# Designing an antibody Fv against a LytTr domain

The target was a LytTr DNA-binding domain-containing protein from Eubacterium, possibly a single domain of it.

Target sequence: MLQSLHLGQPDGLASEDEQIVVVTHKEHLIHLFYYEIKDIECINRRIHFRIIDGKEYTTNQIRTAFSDYVAPFLTHAAFIQPHQSFVVNANYVREMTSAQIILKDERIIPLSKKRKKEVYEKYWNYMTEYHLPIV

Starting Fv: VH: QVQLVQSGAEVKKPGASVKVSCKASGYTFTDHSMVWVRQAPGQGLEWMGDLDFVNDDTFYSENFKGRVTMTRDTSTSTVYMELSSLRSEDTAVYYCARIDRRNRTIAHWGQGTLVTVSS VL: DIQMTQSPSSLSASVGDRVTITCQASQDTGDYLSWYQQKPGKAPKLLIYYAALLEDGVPSRFSGSGSGQDYTLTISSLQPEDFATYYCLQRWSDPGTFGQGTKLEIK

A model of the two together, with the target as the first chain:
Amino acid sequence: MLQSLHLGQPDGLASEDEQIVVVTHKEHLIHLFYYEIKDIECINRRIHFRIIDGKEYTTNQIRTAFSDYVAPFLTHAAFIQPHQSFVVNANYVREMTSAQIILKDERIIPLSKKRKKEVYEKYWNYMTEYHLPIV
Amino acid sequence: QVQLVQSGAEVKKPGASVKVSCKASGYTFTDHSMVWVRQAPGQGLEWMGDLDFVNDDTFYSENFKGRVTMTRDTSTSTVYMELSSLRSEDTAVYYCARIDRRNRTIAHWGQGTLVTVSS
Amino acid sequence: DIQMTQSPSSLSASVGDRVTITCQASQDTGDYLSWYQQKPGKAPKLLIYYAALLEDGVPSRFSGSGSGQDYTLTISSLQPEDFATYYCLQRWSDPGTFGQGTKLEIK
Repeated sequence: MLQSLHLGQPDGLASEDEQIVVVTHKEHLIHLFYYEIKDIECINRRIHFRIIDGKEYTTNQIRTAFSDYVAPFLTHAAFIQPHQSFVVNANYVREMTSAQIILKDERIIPLSKKRKKEVYEKYWNYMTEYHLPIV
Repeated sequence: QVQLVQSGAEVKKPGASVKVSCKASGYTFTDHSMVWVRQAPGQGLEWMGDLDFVNDDTFYSENFKGRVTMTRDTSTSTVYMELSSLRSEDTAVYYCARIDRRNRTIAHWGQGTLVTVSS
Repeated sequence: DIQMTQSPSSLSASVGDRVTITCQASQDTGDYLSWYQQKPGKAPKLLIYYAALLEDGVPSRFSGSGSGQDYTLTISSLQPEDFATYYCLQRWSDPGTFGQGTKLEIK
């Protein structure tokens, strides 16, 4: 359930009003709240934003490294970079294994060996900060 | 169950065109993309191009630009690949395959369509 | 387009052997690399995606490794049903491109 994890508590780490504007490859301006974003992927230097309503918005090719482009997202506690081409919102993670992250919509995200320890620690810290029951 | 059913084998003369169809079923047609891949007898797999239904884009590999057109008909859940100016080296099995939007995998393939180009 | 070069082009091996097949890309593919198995008269079958993730239903003797421009498919103990042709595929840059294939034959 998307609302039950932290969507009703974005103010614990960020304002409900916190937004970004994405300029799509068709030059449309799309306003997104951070809580709407499930994951962000870089494919062929284009950024793909995948949203809770099932939609996807794609930018034109960026001129910077993906890590530089997504750096603002990574200051937010829920956003984790498991791979050089992916950022995920921890609120939509179903499962994290030694090699991959599975989102609640069943999307599979690779977890690189170099990032495994750092990603696991950030994910664990985020979960414990929100006092999620472990049963 | 995901199924991709292609049109039947074709025999063509050099200089003609061929249009191969691929009818999809068992999933929401526009939720995933589609690729065309060919394989000449005894040879490897060759990516021809793909249709990105989510972003309404089409991409052709360099070797086929100018000769290939890929289209879709959402009312019949069918994709088409048309290859013009055929030559003998275009003799191949032509596959359609679904690109899974969730994990980018290509696990569902059509049965293949043999196109033979001979004089 | 990114060029993908497989090595070897063919090899002979016996049941029980450990087999490795390599794939070299002309530029970094960001782990957007998959491996396929193809038997005569059949469509390719997906084995490995994102360089190292095993497709459901694929035996655990198959594994993928590597990063950047260099990737390896390993079969840890060859079985009779593994004699086939193997392909790598990059999908980092449009359009995707296959390696030329590696034919694995019974010795």

The site combined target strand residues, including Glu41, Ile43, Glu56, Phe86 and Pro110, with loop residues such as Asn44 and His83 to Ser85. Numbering runs sequentially along each chain, without an antibody scheme. All structures and binding effects were computed, not measured. Each variant was compared with the parent, the best design up to that point.

## 1. Light-chain L53R

The L53R variant ranked far worse and was discarded. Light-chain Leu53, in CDR-L2, had rested against target Ala99. The variant could not be placed reliably, and a long, charged arginine may suit that small nonpolar contact poorly.

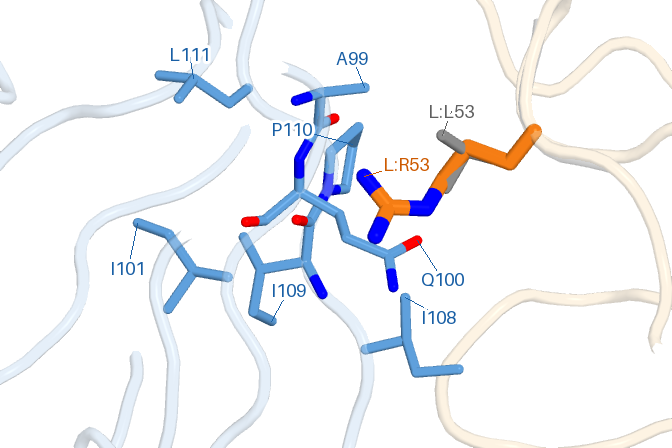
Light-chain L53R overlaid on the parent's pose near target Ala99, Gln100 and Pro110, with the old side chain gray, the new one orange and target residues blue. In every panel, a dashed line is a polar contact in that particular model; only those that persist from model to model count as bonds in the text.

## 2. Heavy-chain R104N and light-chain Y32D

Together, R104N and Y32D were predicted to be strongly deleterious, and the parent stayed. Heavy-chain Arg104 had touched target Ile43, while light-chain Tyr32 had hydrogen-bonded to target Glu41 and contacted Ile43, Ser85 and Phe86. No dependable pose emerged. Both replacements were shorter, and aspartate might also repel the glutamate.

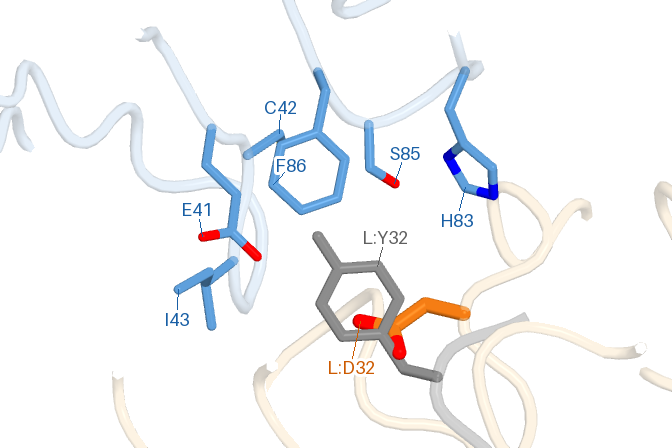
Light-chain Y32D with target Glu41, Ile43, Ser85 and Phe86.

## 3. Heavy-chain V54H

With V54H, the design was expected to be a stronger binder and became the parent. Heavy-chain Val54, in CDR-H2, had leaned on target Glu56, whereas histidine only grazed it. A polar ring may suit an acidic neighbor, but the contacts did not explain the gain.

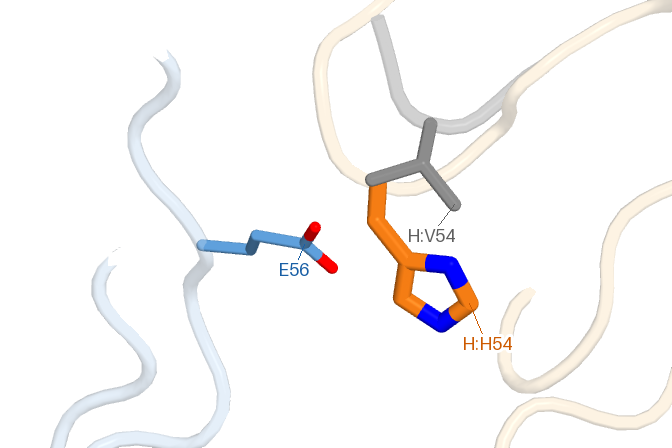
Heavy-chain V54H with target Glu56.

## 4. Light-chain G30L and Y50Q

Combining G30L with Y50Q ranked far worse, so neither was kept. Light-chain Gly30 had skimmed target His83 to Ser85, and light-chain Tyr50 had lain against target Phe86 and Pro110. The variant's placement was uncertain. Losing the ring against these nonpolar residues was a plausible cause, although the leucine may have contributed.

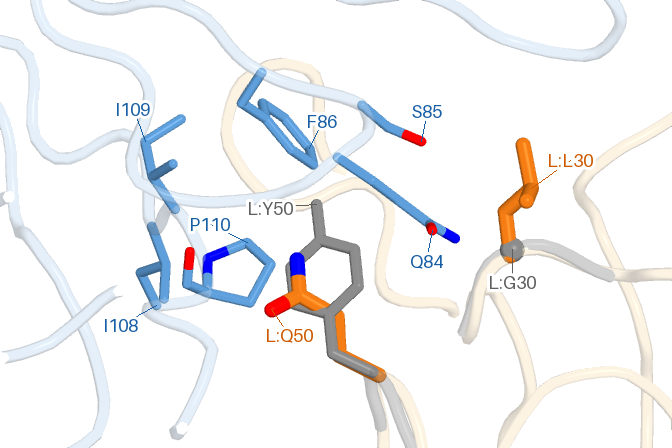
Light-chain Y50Q and G30L overlaid on the parent's pose near target Gln84, Phe86 and Pro110.

## 5. Heavy-chain N55Q and R102K

The pair N55Q and R102K was predicted to be neutral and was not adopted. Heavy-chain Gln55 hydrogen-bonded to target Thr58, which asparagine had only brushed in this parent. Heavy-chain Lys102 formed a salt bridge with target Glu106, and its backbone bonded to target Arg107 instead of Ile108. These conservative substitutions apparently rearranged contacts without net benefit.

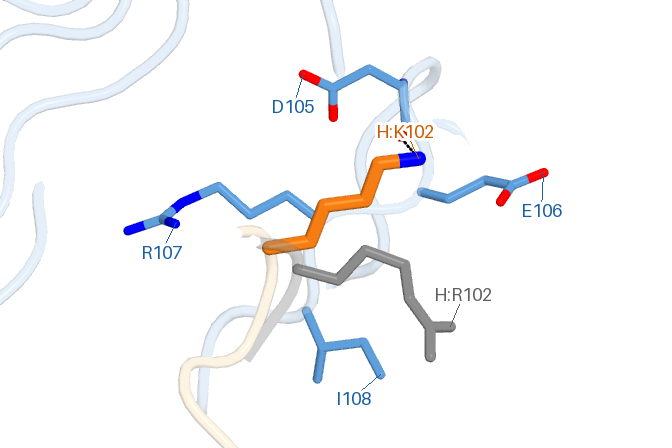
Heavy-chain R102K with target Asp105, Glu106, Arg107 and Ile108.

## 6. Light-chain G30R and D94N

The variant carrying G30R and D94N ranked better and replaced the parent. Light-chain Arg30 reached target Gln84, firming up glycine's faint contact. Light-chain Asn94, in CDR-L3, met target Asn44 and bonded to it through its own backbone, where aspartate had made no lasting contact. Elsewhere, heavy-chain Arg104 gained salt bridges to target Glu41 and Glu56. Either substitution could have driven the improvement.

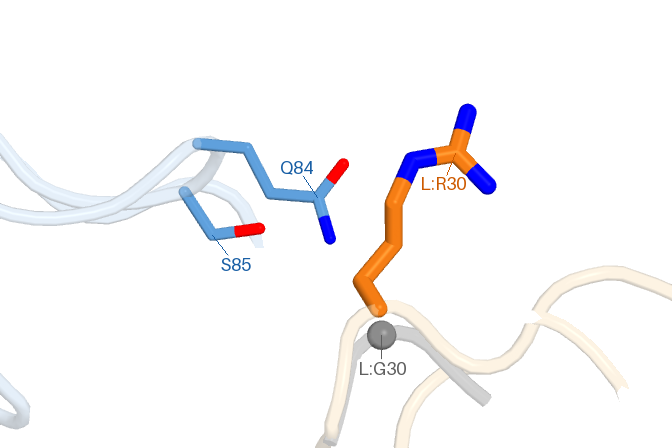
Light-chain G30R with target Gln84 and Ser85.

## 7. Light-chain Y50N and L53V

Y50N with L53V was expected to give a much weaker binder and was rejected. Both substitutions shortened CDR-L2 side chains, probably reducing coverage of target Phe86, Pro110 and Ala99. Without a trustworthy pose, this remained an inference.

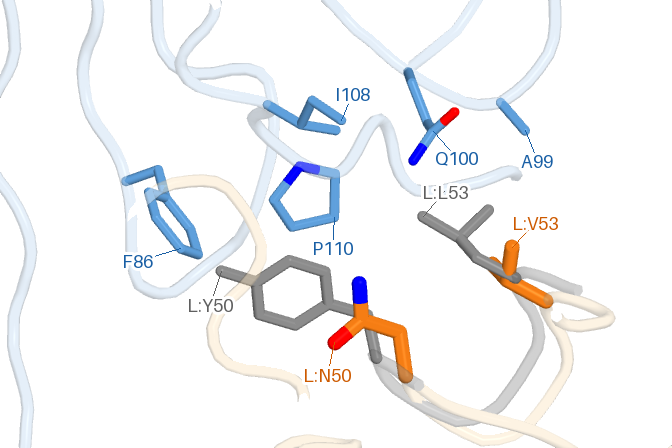
Light-chain Y50N and L53V with target Phe86, Ala99 and Pro110.

## 8. Heavy-chain H54Y and light-chain W92H

Introducing H54Y and W92H was predicted to be deleterious, leaving the parent in place. Heavy-chain Tyr54 gained contact with target Lys55 and a hydrogen bond to the Glu56 backbone. Light-chain His92 preserved the backbone bond to target Asn44 but lost tryptophan's contacts with target Cys42 and Ile43. That lost nonpolar surface may have outweighed the additions.

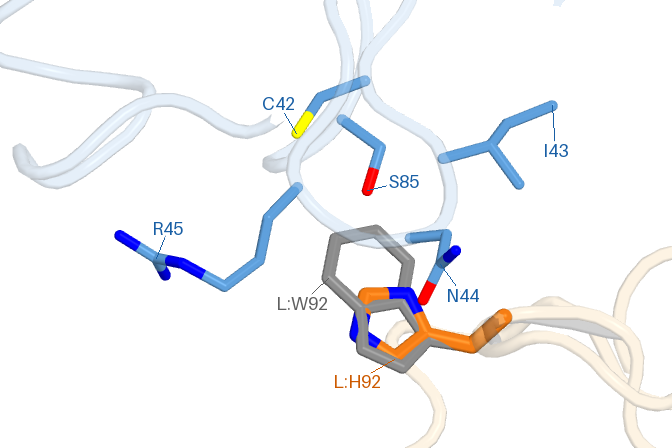
Light-chain W92H with target Cys42, Ile43 and Asn44.

## 9. Heavy-chain D56R and light-chain Y32G

The D56R and Y32G variant ranked far worse and was set aside. Its pose was unreliable. Glycine removed the light-chain ring that had contacted target Glu41, Ile43, Ser85 and Phe86. The heavy-chain substitution also reversed a charge near target Lys26, so either could have done harm.

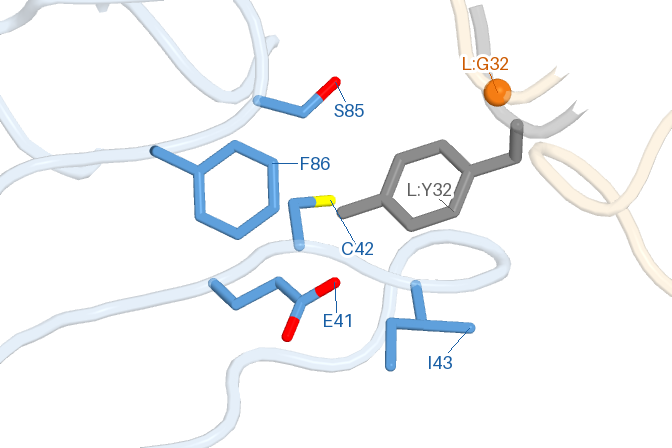
Light-chain Y32G with target Glu41, Ile43, Ser85 and Phe86.

## 10. Light-chain Y49F and Y50T

For Y49F plus Y50T, the predicted effect was strongly deleterious, and the parent was retained. Light-chain Phe49, a framework residue, sat more firmly against target Ile108 than tyrosine had. Light-chain Thr50 still reached target Pro110 but no longer Phe86, suggesting that a ring was needed to span both.

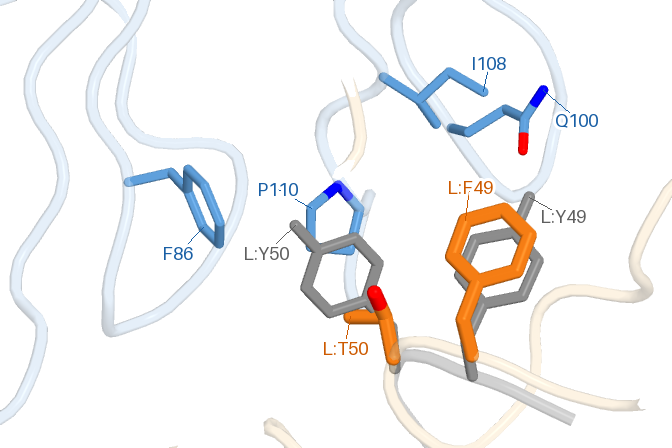
Light-chain Y50T and Y49F with target Phe86, Ile108 and Pro110.

## 11. Light-chain R30V and L53V

A much weaker binder was expected from R30V with L53V, and both were dropped. Light-chain Val30 maintained contact with target Gln84, while light-chain Val53 lost target Ala99 and only brushed Gln100. Leucine's reach may have mattered, although the removal of arginine's charge could not be excluded as a cause.

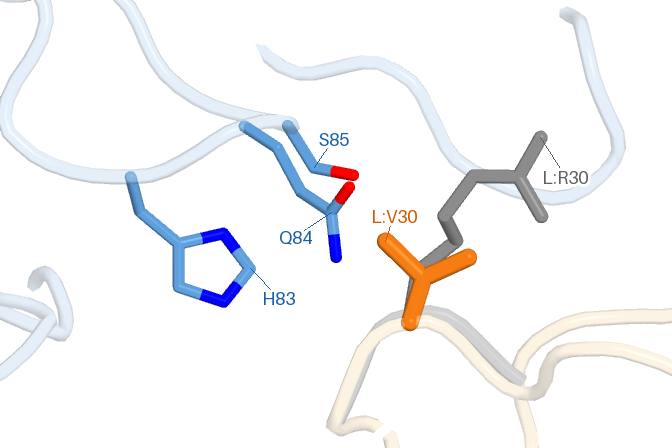
Light-chain R30V with target His83, Gln84 and Ser85.

## 12. Heavy-chain R104W and light-chain S93I

R104W together with S93I was predicted to be beneficial, and this variant became the parent. Heavy-chain Trp104, in CDR-H3, gave up arginine's salt bridges but hydrogen-bonded to target Glu41, kept Ile43 and added His48. Light-chain Ile93 nestled against target Asn44 and Arg45, where serine had hardly made contact. Greater buried surface may explain the gain, though neither substitution was tested alone.

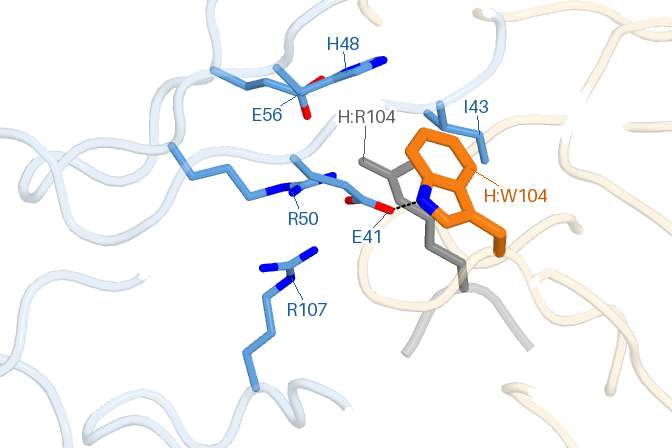
Heavy-chain R104W with target Glu41, Ile43 and His48.

## 13. Light-chain R30G and Y32K

Pairing R30G with Y32K ranked far worse and was not carried forward. Light-chain Gly30 loosened the contact with target Gln84. Light-chain Lys32 formed a salt bridge with target Glu41 but lost Phe86 and the bond to the Cys42 backbone, and neighboring light-chain Asp31 released target His83. Charge pairing seemed a poor replacement for the ring, although the glycine complicated that reading.

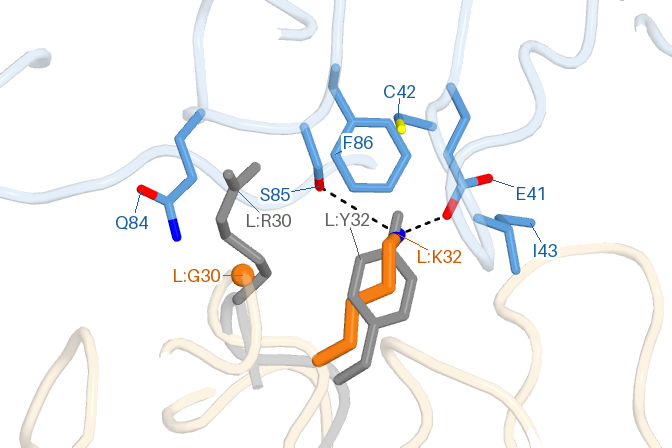
Light-chain Y32K and R30G with target Glu41, Gln84, Ser85 and Phe86.

## 14. Heavy-chain R101F

R101F was expected to yield a weaker binder, so the parent stood. Heavy-chain Arg101 had formed a salt bridge with target Glu56 and a backbone hydrogen bond to target Arg50. Phenylalanine lost both and engaged target Arg107 instead, suggesting that the positive charge was useful here.

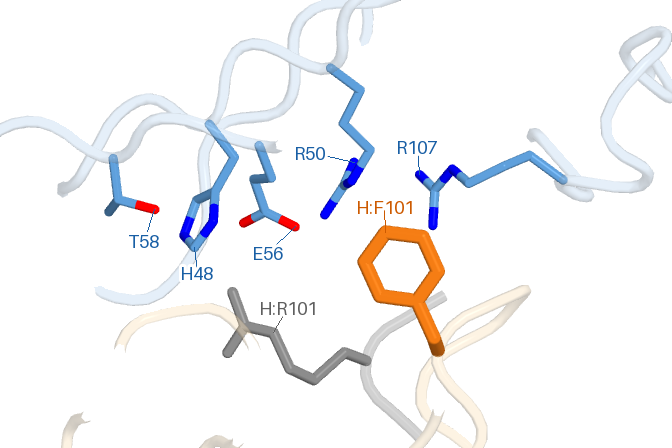
Heavy-chain R101F with target Arg50, Glu56 and Arg107.

## The final design

Variant 12 was the best overall, ranking far better than the start with a confidently predicted interface. It carried heavy-chain V54H and R104W and light-chain G30R, S93I and D94N.

Final Fv: VH: QVQLVQSGAEVKKPGASVKVSCKASGYTFTDHSMVWVRQAPGQGLEWMGDLDFHNDDTFYSENFKGRVTMTRDTSTSTVYMELSSLRSEDTAVYYCARIDRRNWTIAHWGQGTLVTVSS VL: DIQMTQSPSSLSASVGDRVTITCQASQDTRDYLSWYQQKPGKAPKLLIYYAALLEDGVPSRFSGSGSGQDYTLTISSLQPEDFATYYCLQRWINPGTFGQGTKLEIK

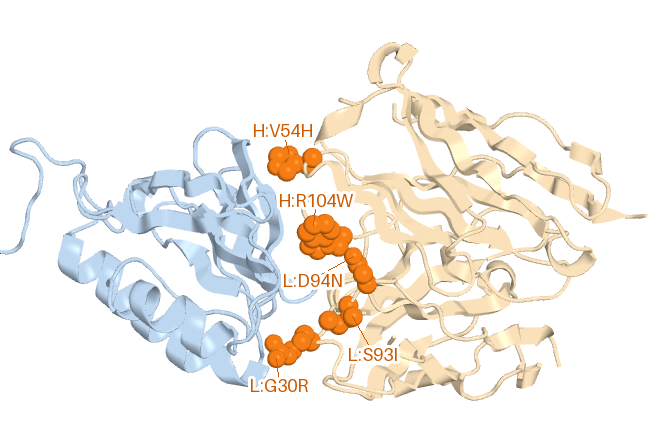
The final complex, with the target pale blue, the binder pale orange and side chains that differ from the start as orange spheres.

## What the target wants from a binder

The predictions favored aromatic coverage of the target's strands: light-chain Tyr32 across target Glu41, Ile43 and Phe86, light-chain Tyr50 across target Phe86 and Pro110, light-chain Trp92 against target Cys42 and Ile43, and heavy-chain Trp104 beside target Glu41 and His48. Evidence for each came from paired substitutions.

Single substitutions supported heavy-chain His54 and positively charged Arg101 near target Glu56, and nonpolar light-chain Leu53 against target Ala99. Light-chain Arg30, Ile93 and Asn94 extended contact over the target's loops in better-ranked variants.

The predictions disfavored replacing the key rings with smaller or charged side chains, putting arginine at light-chain position 53, and removing the charge at heavy-chain position 101. Added hydrogen bonds or salt bridges alone did not ensure stronger predicted binding.